# Nanobody substitutions against nicotine blue oxidoreductase

The target was nicotine blue oxidoreductase from Eubacteriales.

Target sequence: MGFPKQLLELGKRPLIRIVTENVLASAVDEVTVVTGFREDEVSAAIKDLPVKIIVNPHFRQGQGSSLSLGVKAINVNTTAFLVFMCDQPLISPSIINTVIREFKERRSMALRPLYQGMPGHPVIFSYSLTSELESLQGDEGAREVLKKLGNKVDYLTVQDEAVILDVDTPESYEKLKLMVFSSKKQIGSGIL

Starting nanobody (VHH), numbered sequentially rather than by an antibody scheme: QVQLQESGGGLVQAGGSLRLSCAASGSISSLNGIGWYRQAPGKQRELVAHSSRRGFLNYADSVKGRFTISRDNAKNTVYLQMNSLKPEDTAVYYCNAFEADDDADITAYWGQGTQVTVSS

The two are predicted to dock like this:
Amino acid sequence: MGFPKQLLELGKRPLIRIVTENVLASAVDEVTVVTGFREDEVSAAIKDLPVKIIVNPHFRQGQGSSLSLGVKAINVNTTAFLVFMCDQPLISPSIINTVIREFKERRSMALRPLYQGMPGHPVIFSYSLTSELESLQGDEGAREVLKKLGNKVDYLTVQDEAVILDVDTPESYEKLKLMVFSSKKQIGSGIL
Amino acid sequence: QVQLQESGGGLVQAGGSLRLSCAASGSISSLNGIGWYRQAPGKQRELVAHSSRRGFLNYADSVKGRFTISRDNAKNTVYLQMNSLKPEDTAVYYCNAFEADDDADITAYWGQGTQVTVSS
Repeated sequence: MGFPKQLLELGKRPLIRIVTENVLASAVDEVTVVTGFREDEVSAAIKDLPVKIIVNPHFRQGQGSSLSLGVKAINVNTTAFLVFMCDQPLISPSIINTVIREFKERRSMALRPLYQGMPGHPVIFSYSLTSELESLQGDEGAREVLKKLGNKVDYLTVQDEAVILDVDTPESYEKLKLMVFSSKKQIGSGIL
Repeated sequence: QVQLQESGGGLVQAGGSLRLSCAASGSISSLNGIGWYRQAPGKQRELVAHSSRRGFLNYADSVKGRFTISRDNAKNTVYLQMNSLKPEDTAVYYCNAFEADDDADITAYWGQGTQVTVSS
């Protein structure tokens, strides 16, 4: 039982709903939410939204299993995917769209925003990296893929502090991660 | 560890120009990004212009068309050409760089700052 409820008072919406609505208002084509702890409560908070919900029965094994499960669900027609955490509700549709646009313009393998030299979210990945993320185990996260990419990671300096702001929960609540999937690419779009 | 030293600040009349320089103690071609921030009294530090290792430039909207970032890798120096200066550009200008290590951790480096004052 984490204390993310500090943000529930902002219009009485749970963090997962706030994040999901912001992502849906962006240029992404599909949204998938991977749930583990208290999956019934999470599903109820967002069941009316146009999202795919996947339950990870192995959520206690760590973030890597949830990320891997979400990535396996990505549509094969996908060109890129973004990973979001439910504890960053201030990330706006505008900043998400900027990340997507810059990723496409730079033809990146992966792109991560920075605010004043501090690395933030969301991180966007080329679809070609799905096998790398699918293989994550335990507490491994997207960072392990970024380490492997090394100099192939692009960094985007932004003015928006929201990319680094999270809700600090004093409870051992790190149980739910929002997994977000990708803009869909038709043949001939020419984006990448 | 990279050390950054700014120079070129000063007092200038509105509409004037200044060129800031930032000398790095090591190779700037190995950095993942290098550029400029500024901070006016009582305000948060804000991005001015930044150059990525791959050469992509990022400017704040408030300076687009007036400011130009460039680099000289041989001299390990980055420049900020500031034209059509406005009183609102008055601030301490900081050189900033960052690099990612093998663990994907980001280390940021900051200079000491140089004052730019634009009078009416």

Every structure and effect reported here was predicted by computation, not measured.

## Design 1: Asp102 to Glu and Ile106 to Val

Judged against the starting nanobody, the variant with Asp102 to Glu and Ile106 to Val had a firmer predicted hold on the target. Both positions lay in CDR3. Glu102, like the aspartate before it, only grazed target Lys147. The smaller Val106 kept isoleucine's contacts with target Pro119 and Tyr155 and added Leu114.

Elsewhere, binder Ala104 gained a backbone hydrogen bond to target Arg112, while binder Arg53 and Asp103 lost some packing. Valine may have let the loop settle better, but neither substitution was tested alone. Both were carried forward in the template, the best design so far.

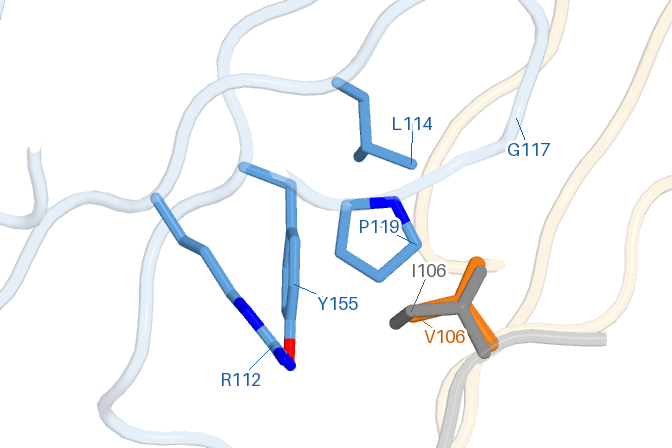
Ile106 to Val, with the old side chain in gray, the new one in orange, and target residues including Leu114, Pro119 and Tyr155 in blue. In every panel, a dashed line is a polar contact in that particular model; the text counts only contacts that most of the models share.

## Design 2: Arg54 to Trp and Phe56 to Ile

The binder was modified in CDR2 through Arg54 to Trp and Phe56 to Ile, and its predicted affinity fell sharply. In the template, Arg54 formed a salt bridge with target Asp154 and a hydrogen bond to the backbone of target Arg106, against which Phe56 rested. The variant could not be placed reliably on the target. Loss of the arginine's polar contacts was a plausible cause, though this pair could not separate the two effects. The template was kept.

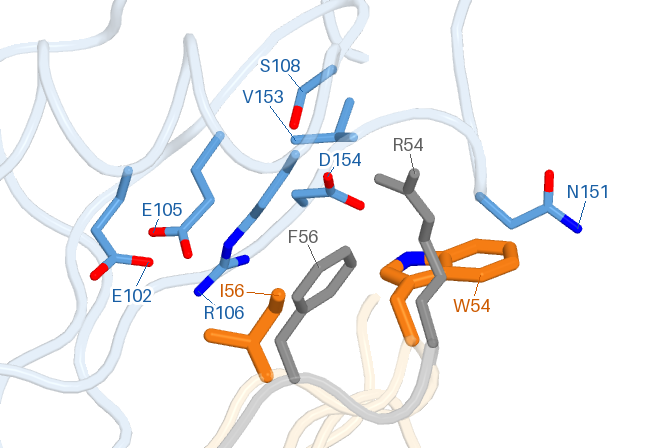
Arg54 to Trp and Phe56 to Ile, near target Arg106, Asn151 and Asp154.

## Design 3: Phe56 to Asp

Introducing Phe56 to Asp decreased the binder's modelled affinity. Aspartate stayed in contact with target Arg106 and added a salt bridge to it. An aromatic ring offers arginine a broad, flat surface, whereas a carboxylate must shed water to pair with it, so the new bridge may not have repaid the loss of the ring. Phe56 was retained.

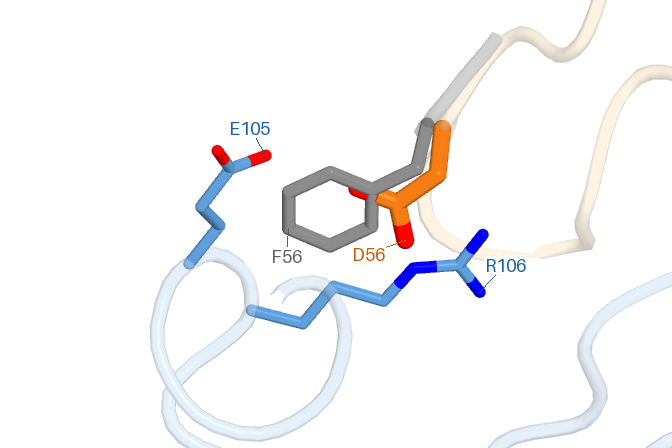
Phe56 to Asp, beside target Glu105 and Arg106.

## Design 4: Phe98 to Lys

Computationally, the binder carrying Phe98 to Lys bound far less favorably than the template. This CDR3 phenylalanine had lain against target Leu114 and Tyr155, and with lysine no dependable binding geometry emerged. Pushing a charge onto that largely nonpolar patch was probably costly. The substitution was dropped.

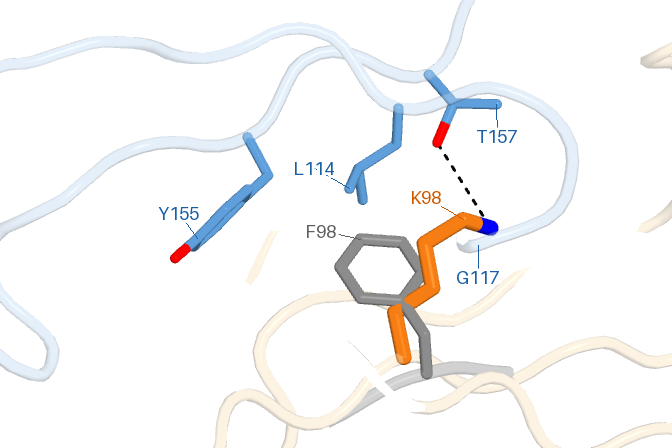
Phe98 to Lys, with target Leu114, Gly117, Tyr155 and Thr157.

## Design 5: Asp105 to Arg

After Asp105 to Arg, the expected affinity was lower. The CDR3 aspartate had formed a salt bridge with target Arg143, and its replacement put a positive charge close to that same arginine. Exchanging attraction for repulsion was the likely explanation, and the template kept Asp105.

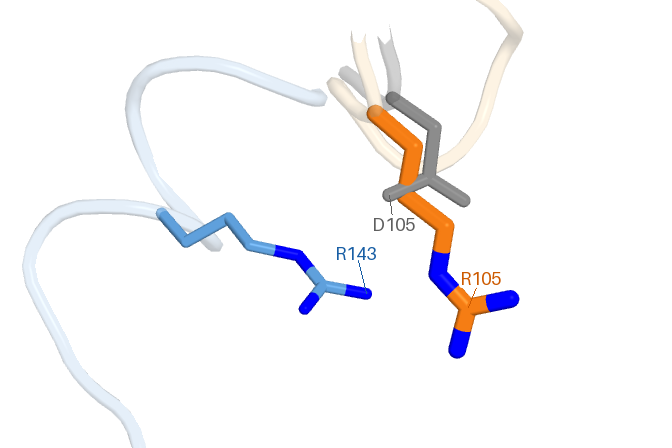
Asp105 to Arg, next to target Arg143.

## Design 6: Asn32 to Leu

When the Asn32 to Leu variant was assessed, it was predicted to bind less strongly than the template. Asn32, in CDR1, had only brushed target Tyr155, and leucine made fuller contact. However, binder Ala100 lost its own contact with that tyrosine, and binder Ala104 lost its backbone hydrogen bond to target Arg112. The local gain seemed to come at the expense of CDR3, and leucine was not kept.

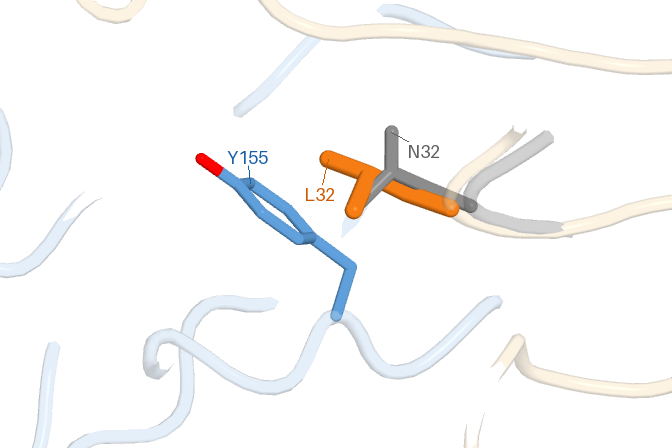
Asn32 to Leu, beside target Tyr155.

## Design 7: Arg53 to Leu and Asp103 to Asn

Compared with the template, the variant with Arg53 to Leu and Asp103 to Asn had a modelled hold that was neither firmer nor looser. In CDR2, Leu53 settled against target Asn151, which arginine had scarcely reached. In CDR3, Asn103 preserved the backbone hydrogen bond to target Arg143 but gave up the salt bridge with target Lys147. Either that bridge contributed little or the leucine offset its loss. Neither substitution was adopted.

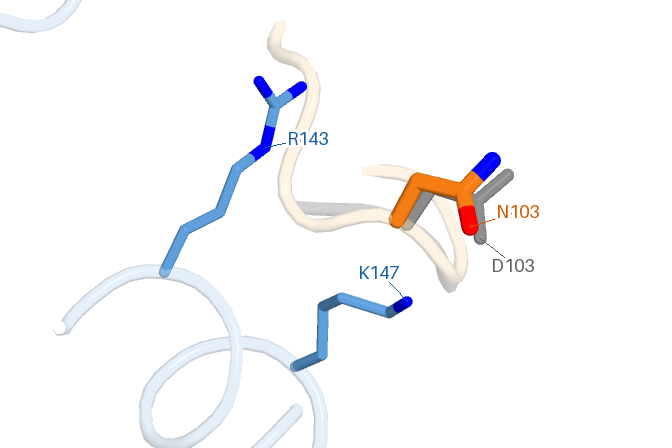
Asp103 to Asn, with target Arg143 and Lys147.

## Design 8: Arg54 to Trp

With Arg54 to Trp as the only modification, the binder's computed affinity fell steeply. As in Design 2, the complex had no reliable arrangement, so this substitution was enough for a large loss even with Phe56 intact. Tryptophan could not reproduce the salt bridge with target Asp154, and its rigid bulk may have fitted poorly where arginine had reached the backbone of target Arg106. Arg54 stayed.

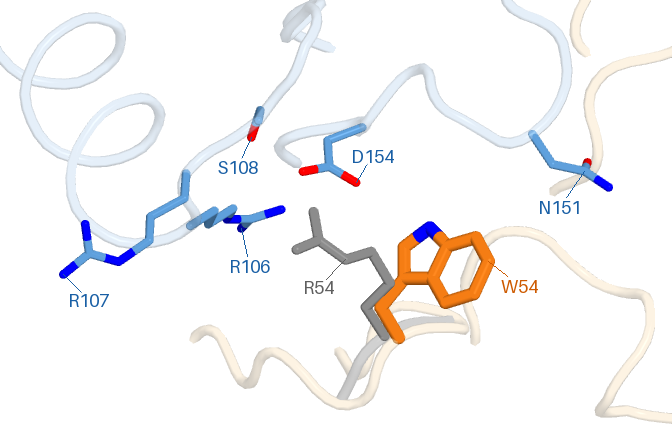
Arg54 to Trp, among target residues including Arg106, Ser108 and Asp154.

## Design 9: Asp103 to Ile

Introducing Asp103 to Ile greatly decreased the predicted affinity. Aspartate had supplied a backbone hydrogen bond to target Arg143 and a salt bridge with target Lys147, but the variant's placement was too uncertain to assign contacts. Since asparagine had been tolerated here, albeit alongside a second substitution, lost charge seemed an incomplete explanation. A branched, hydrophobic side chain may have suited neither the loop's shape nor its charged neighbors. The template was unchanged.

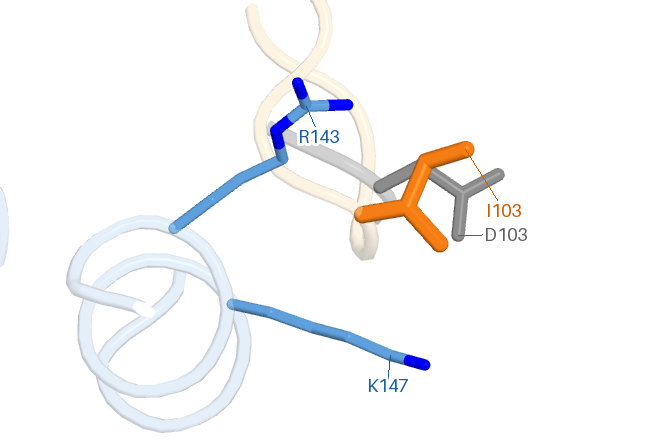
Asp103 to Ile, near target Arg143 and Lys147.

## Design 10: Phe98 to Val

In the computation, the binder carrying Phe98 to Val bound more favorably than the template. Valine kept the contact with target Leu114 and exchanged target Tyr155 for Gly117. In CDR2, Arg53 regained its packing against target Asn151, while Arg54 lost its packing against target Asp154 and Asn58 lost its hydrogen bond to the backbone of target Thr157.

Together with the lysine result, this suggested that position 98 needed a nonpolar side chain and accommodated a compact one more easily than a ring. This design became the template.

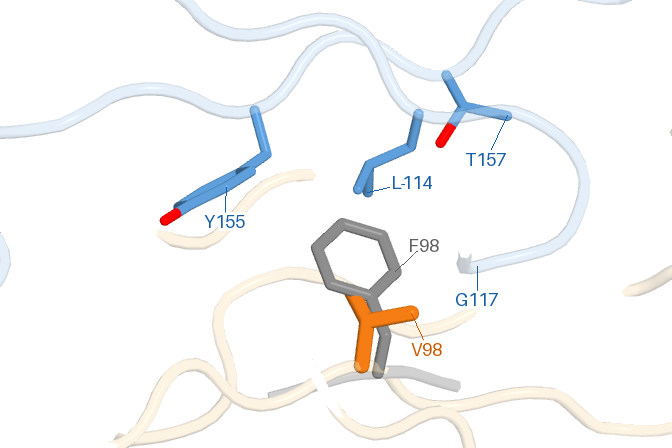
Phe98 to Val, with target Leu114, Gly117, Tyr155 and Thr157.

## Design 11: Asn32 to Arg and Val106 to Ile

After Asn32 to Arg and Val106 to Ile, the modelled affinity was much lower. Arg32 kept asparagine's contact with target Tyr155 and added hydrogen bonds to target Asn151 and the Val153 backbone. Ile106, the starting residue, touched target Pro119 and Tyr155 just as valine had.

The CDR2 contacts lost in Design 10 returned, but CDR3 loosened: Val98 left target Gly117, Ala100 left target Tyr155, and Ala104 lost its bond to target Arg112. The resemblance to Design 6 hinted at crowding from a larger residue 32, although isoleucine may also have contributed. Both substitutions were discarded.

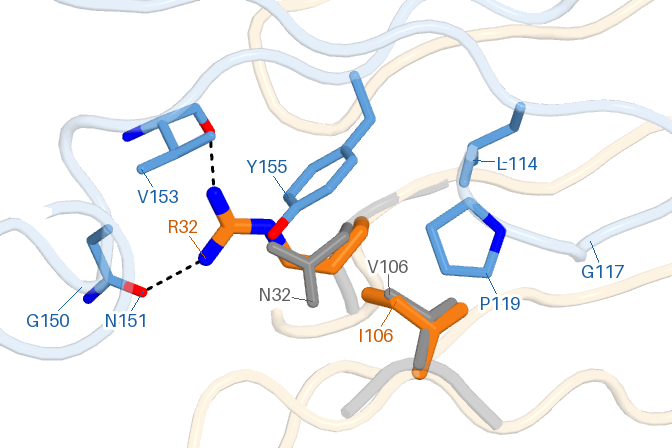
Asn32 to Arg and Val106 to Ile, near target Pro119, Asn151, Val153 and Tyr155.

## Design 12: Asn58 to Ile

On assessment, the Asn58 to Ile variant was expected to bind about as strongly as the template. This CDR2 asparagine had been hydrogen-bonded to target Arg106, whereas isoleucine leaned on target Leu156. A polar contact had apparently been traded for a nonpolar one of similar worth, and the template stood.

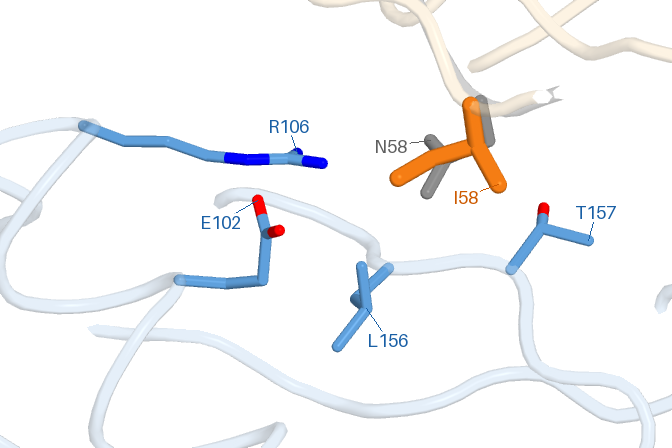
Asn58 to Ile, with target Arg106, Leu156 and Thr157.

## Design 13: Arg53 to Tyr

Judged against the template, the Arg53 to Tyr variant had a looser predicted hold. Tyrosine lay against target Asn151 as arginine had. Binder Arg54 even regained its packing against target Asp154, and binder Asn58 its hydrogen bond to the backbone of target Thr157. The contacts did not explain the decline. Arg53 was retained.

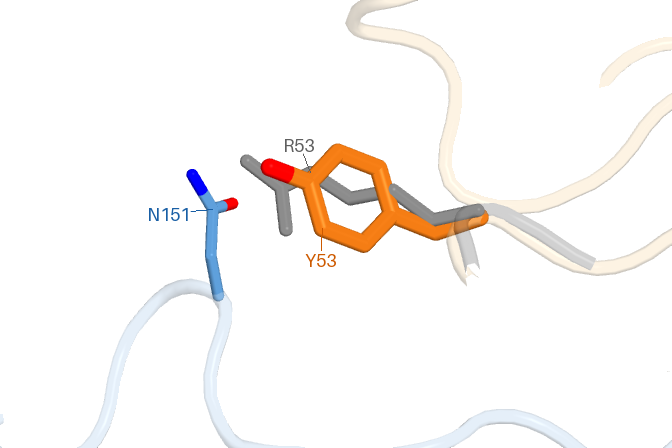
Arg53 to Tyr, beside target Asn151.

## Design 14: Val106 to His

The binder was altered through Val106 to His, and its computed affinity dropped a long way. Valine had sat against target Pro119 and Tyr155, and the histidine variant gave no trustworthy bound structure. A larger, polar ring was probably a poor match for a surface that had accommodated aliphatic side chains. Val106 stayed in the template.

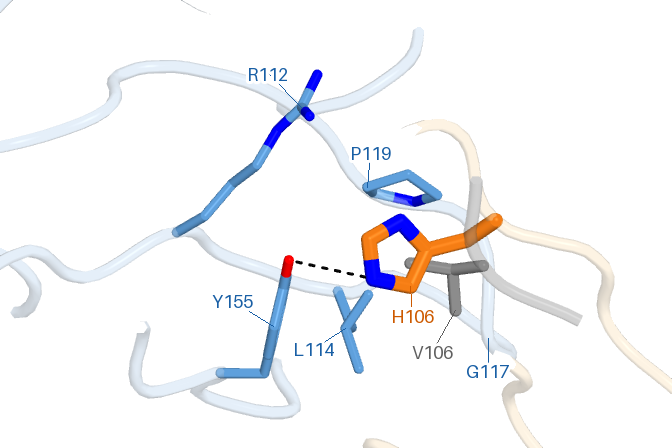
Val106 to His, among target residues including Leu114, Pro119 and Tyr155.

## Design 15: Asn58 to Asp

Introducing Asn58 to Asp increased the binder's predicted affinity. The hydrogen bond to target Arg106 became a salt bridge, and aspartate also rested against target Thr157 and hydrogen-bonded to its backbone. Being nearly the same shape as asparagine, it added a complementary charge without extra bulk. Unlike in Design 3, the bridge came with the ring of binder Phe56 still in place, which may explain the different outcome. This design became the template.

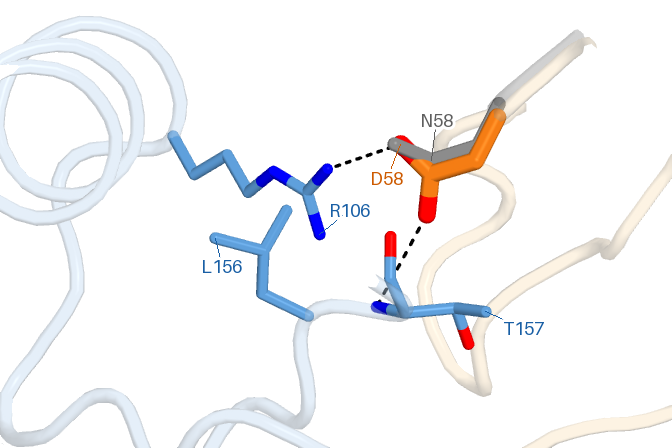
Asn58 to Asp, with target Arg106, Leu156 and Thr157.

## Design 16: Phe56 to Tyr

Computationally, the binder carrying Phe56 to Tyr bound comparably to the template. Both rings lay against target Arg106, and the added hydroxyl found no new partner on the target. This fitted the idea that the aromatic surface was what mattered here. Phenylalanine was kept.

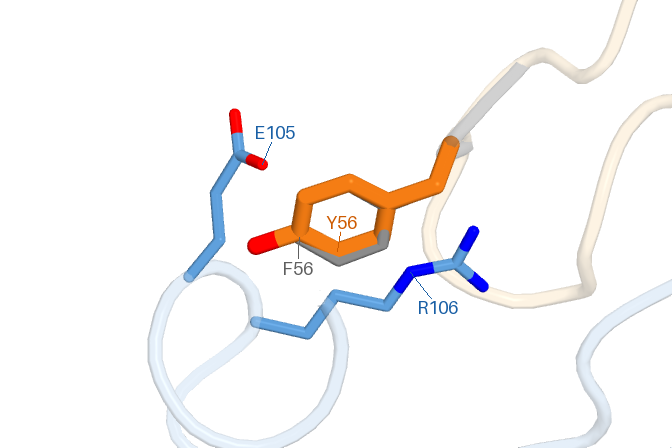
Phe56 to Tyr, beside target Glu105 and Arg106.

## Design 17: Phe56 to Pro and Asp105 to Glu

After Phe56 to Pro and Asp105 to Glu, the expected affinity was far lower. Glu105 maintained the salt bridge with target Arg143, but Pro56 made only glancing contact with target Glu102 and Arg106. Binder Asp58 lost its salt bridge with that arginine, and binder His50 and Arg53 lost their packing against target Thr157 and Asn151, respectively.

The losses clustered in CDR2, suggesting that proline had distorted the loop as well as removing the aromatic ring, though neither substitution was isolated. Neither was carried forward.

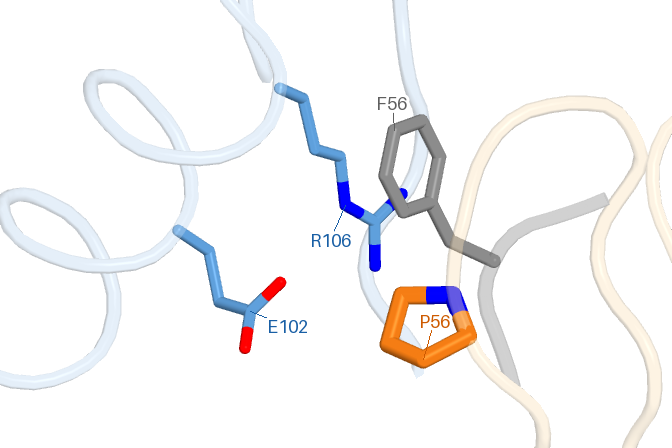
Phe56 to Pro, near target Glu102 and Arg106.

## Design 18: Asn32 to Asp

When its binding was modelled, the Asn32 to Asp variant bound about as strongly as the template. Aspartate lay against target Tyr155 just as asparagine had, and binder framework residue Arg45 gained a hydrogen bond to target Gln116. Set beside the leucine and arginine designs, this suggested that size mattered more than charge at position 32. The substitution was not adopted.

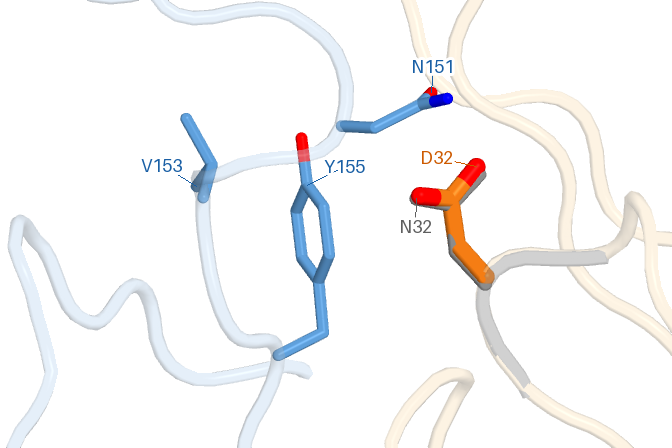
Asn32 to Asp, with target Asn151, Val153 and Tyr155.

## The final design

The best design overall was Design 15, which carried Asn58 to Asp, Phe98 to Val, Asp102 to Glu and Ile106 to Val. It was predicted to bind far better than the starting nanobody, with moderate confidence in the modelled interface.

Final sequence: QVQLQESGGGLVQAGGSLRLSCAASGSISSLNGIGWYRQAPGKQRELVAHSSRRGFLDYADSVKGRFTISRDNAKNTVYLQMNSLKPEDTAVYYCNAVEADEDADVTAYWGQGTQVTVSS

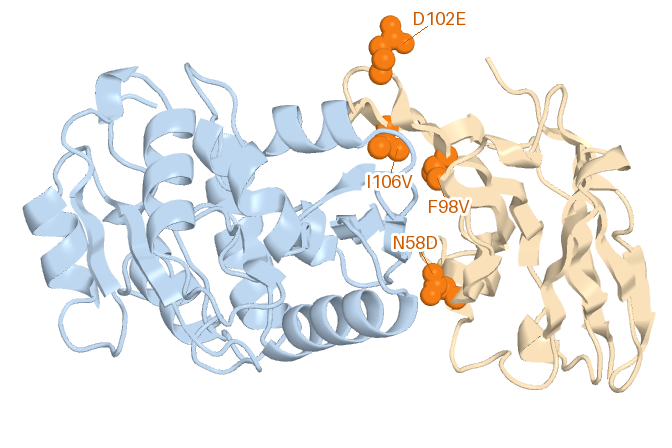
The whole final complex, with the target in pale blue, the binder in pale orange and the side chains that differ from the start as orange spheres.

## What the predictions favored

In CDR3, the predictions favored compact, nonpolar side chains against the target surface formed by Leu114, Gly117, Pro119 and Tyr155. Valine was preferred at binder positions 98 and 106, although its advantage over isoleucine at 106 was never isolated. Nearby, CDR1 position 32 did best with a short asparagine or aspartate.

Around that surface, the predictions favored complementary charges: binder Arg54 with target Asp154, binder Asp58 with target Arg106, and binder Asp105 with target Arg143. Binder position 56 called for an aromatic ring against target Arg106, and position 103 for a small polar residue near target Arg143 and Lys147. Binder framework residues Tyr37, Arg45, Leu47 and Trp110 together contacted target Gln116, Thr157 and Gln159, but were never varied.

The predictions argued against lysine at binder position 98, histidine at 106, isoleucine at 103, tryptophan at 54, arginine at 105 and tyrosine at 53, as well as enlarging residue 32 or removing the aromatic ring at 56. New contacts alone did not ensure better predicted binding, particularly when they came with the loss of existing ones in CDR3.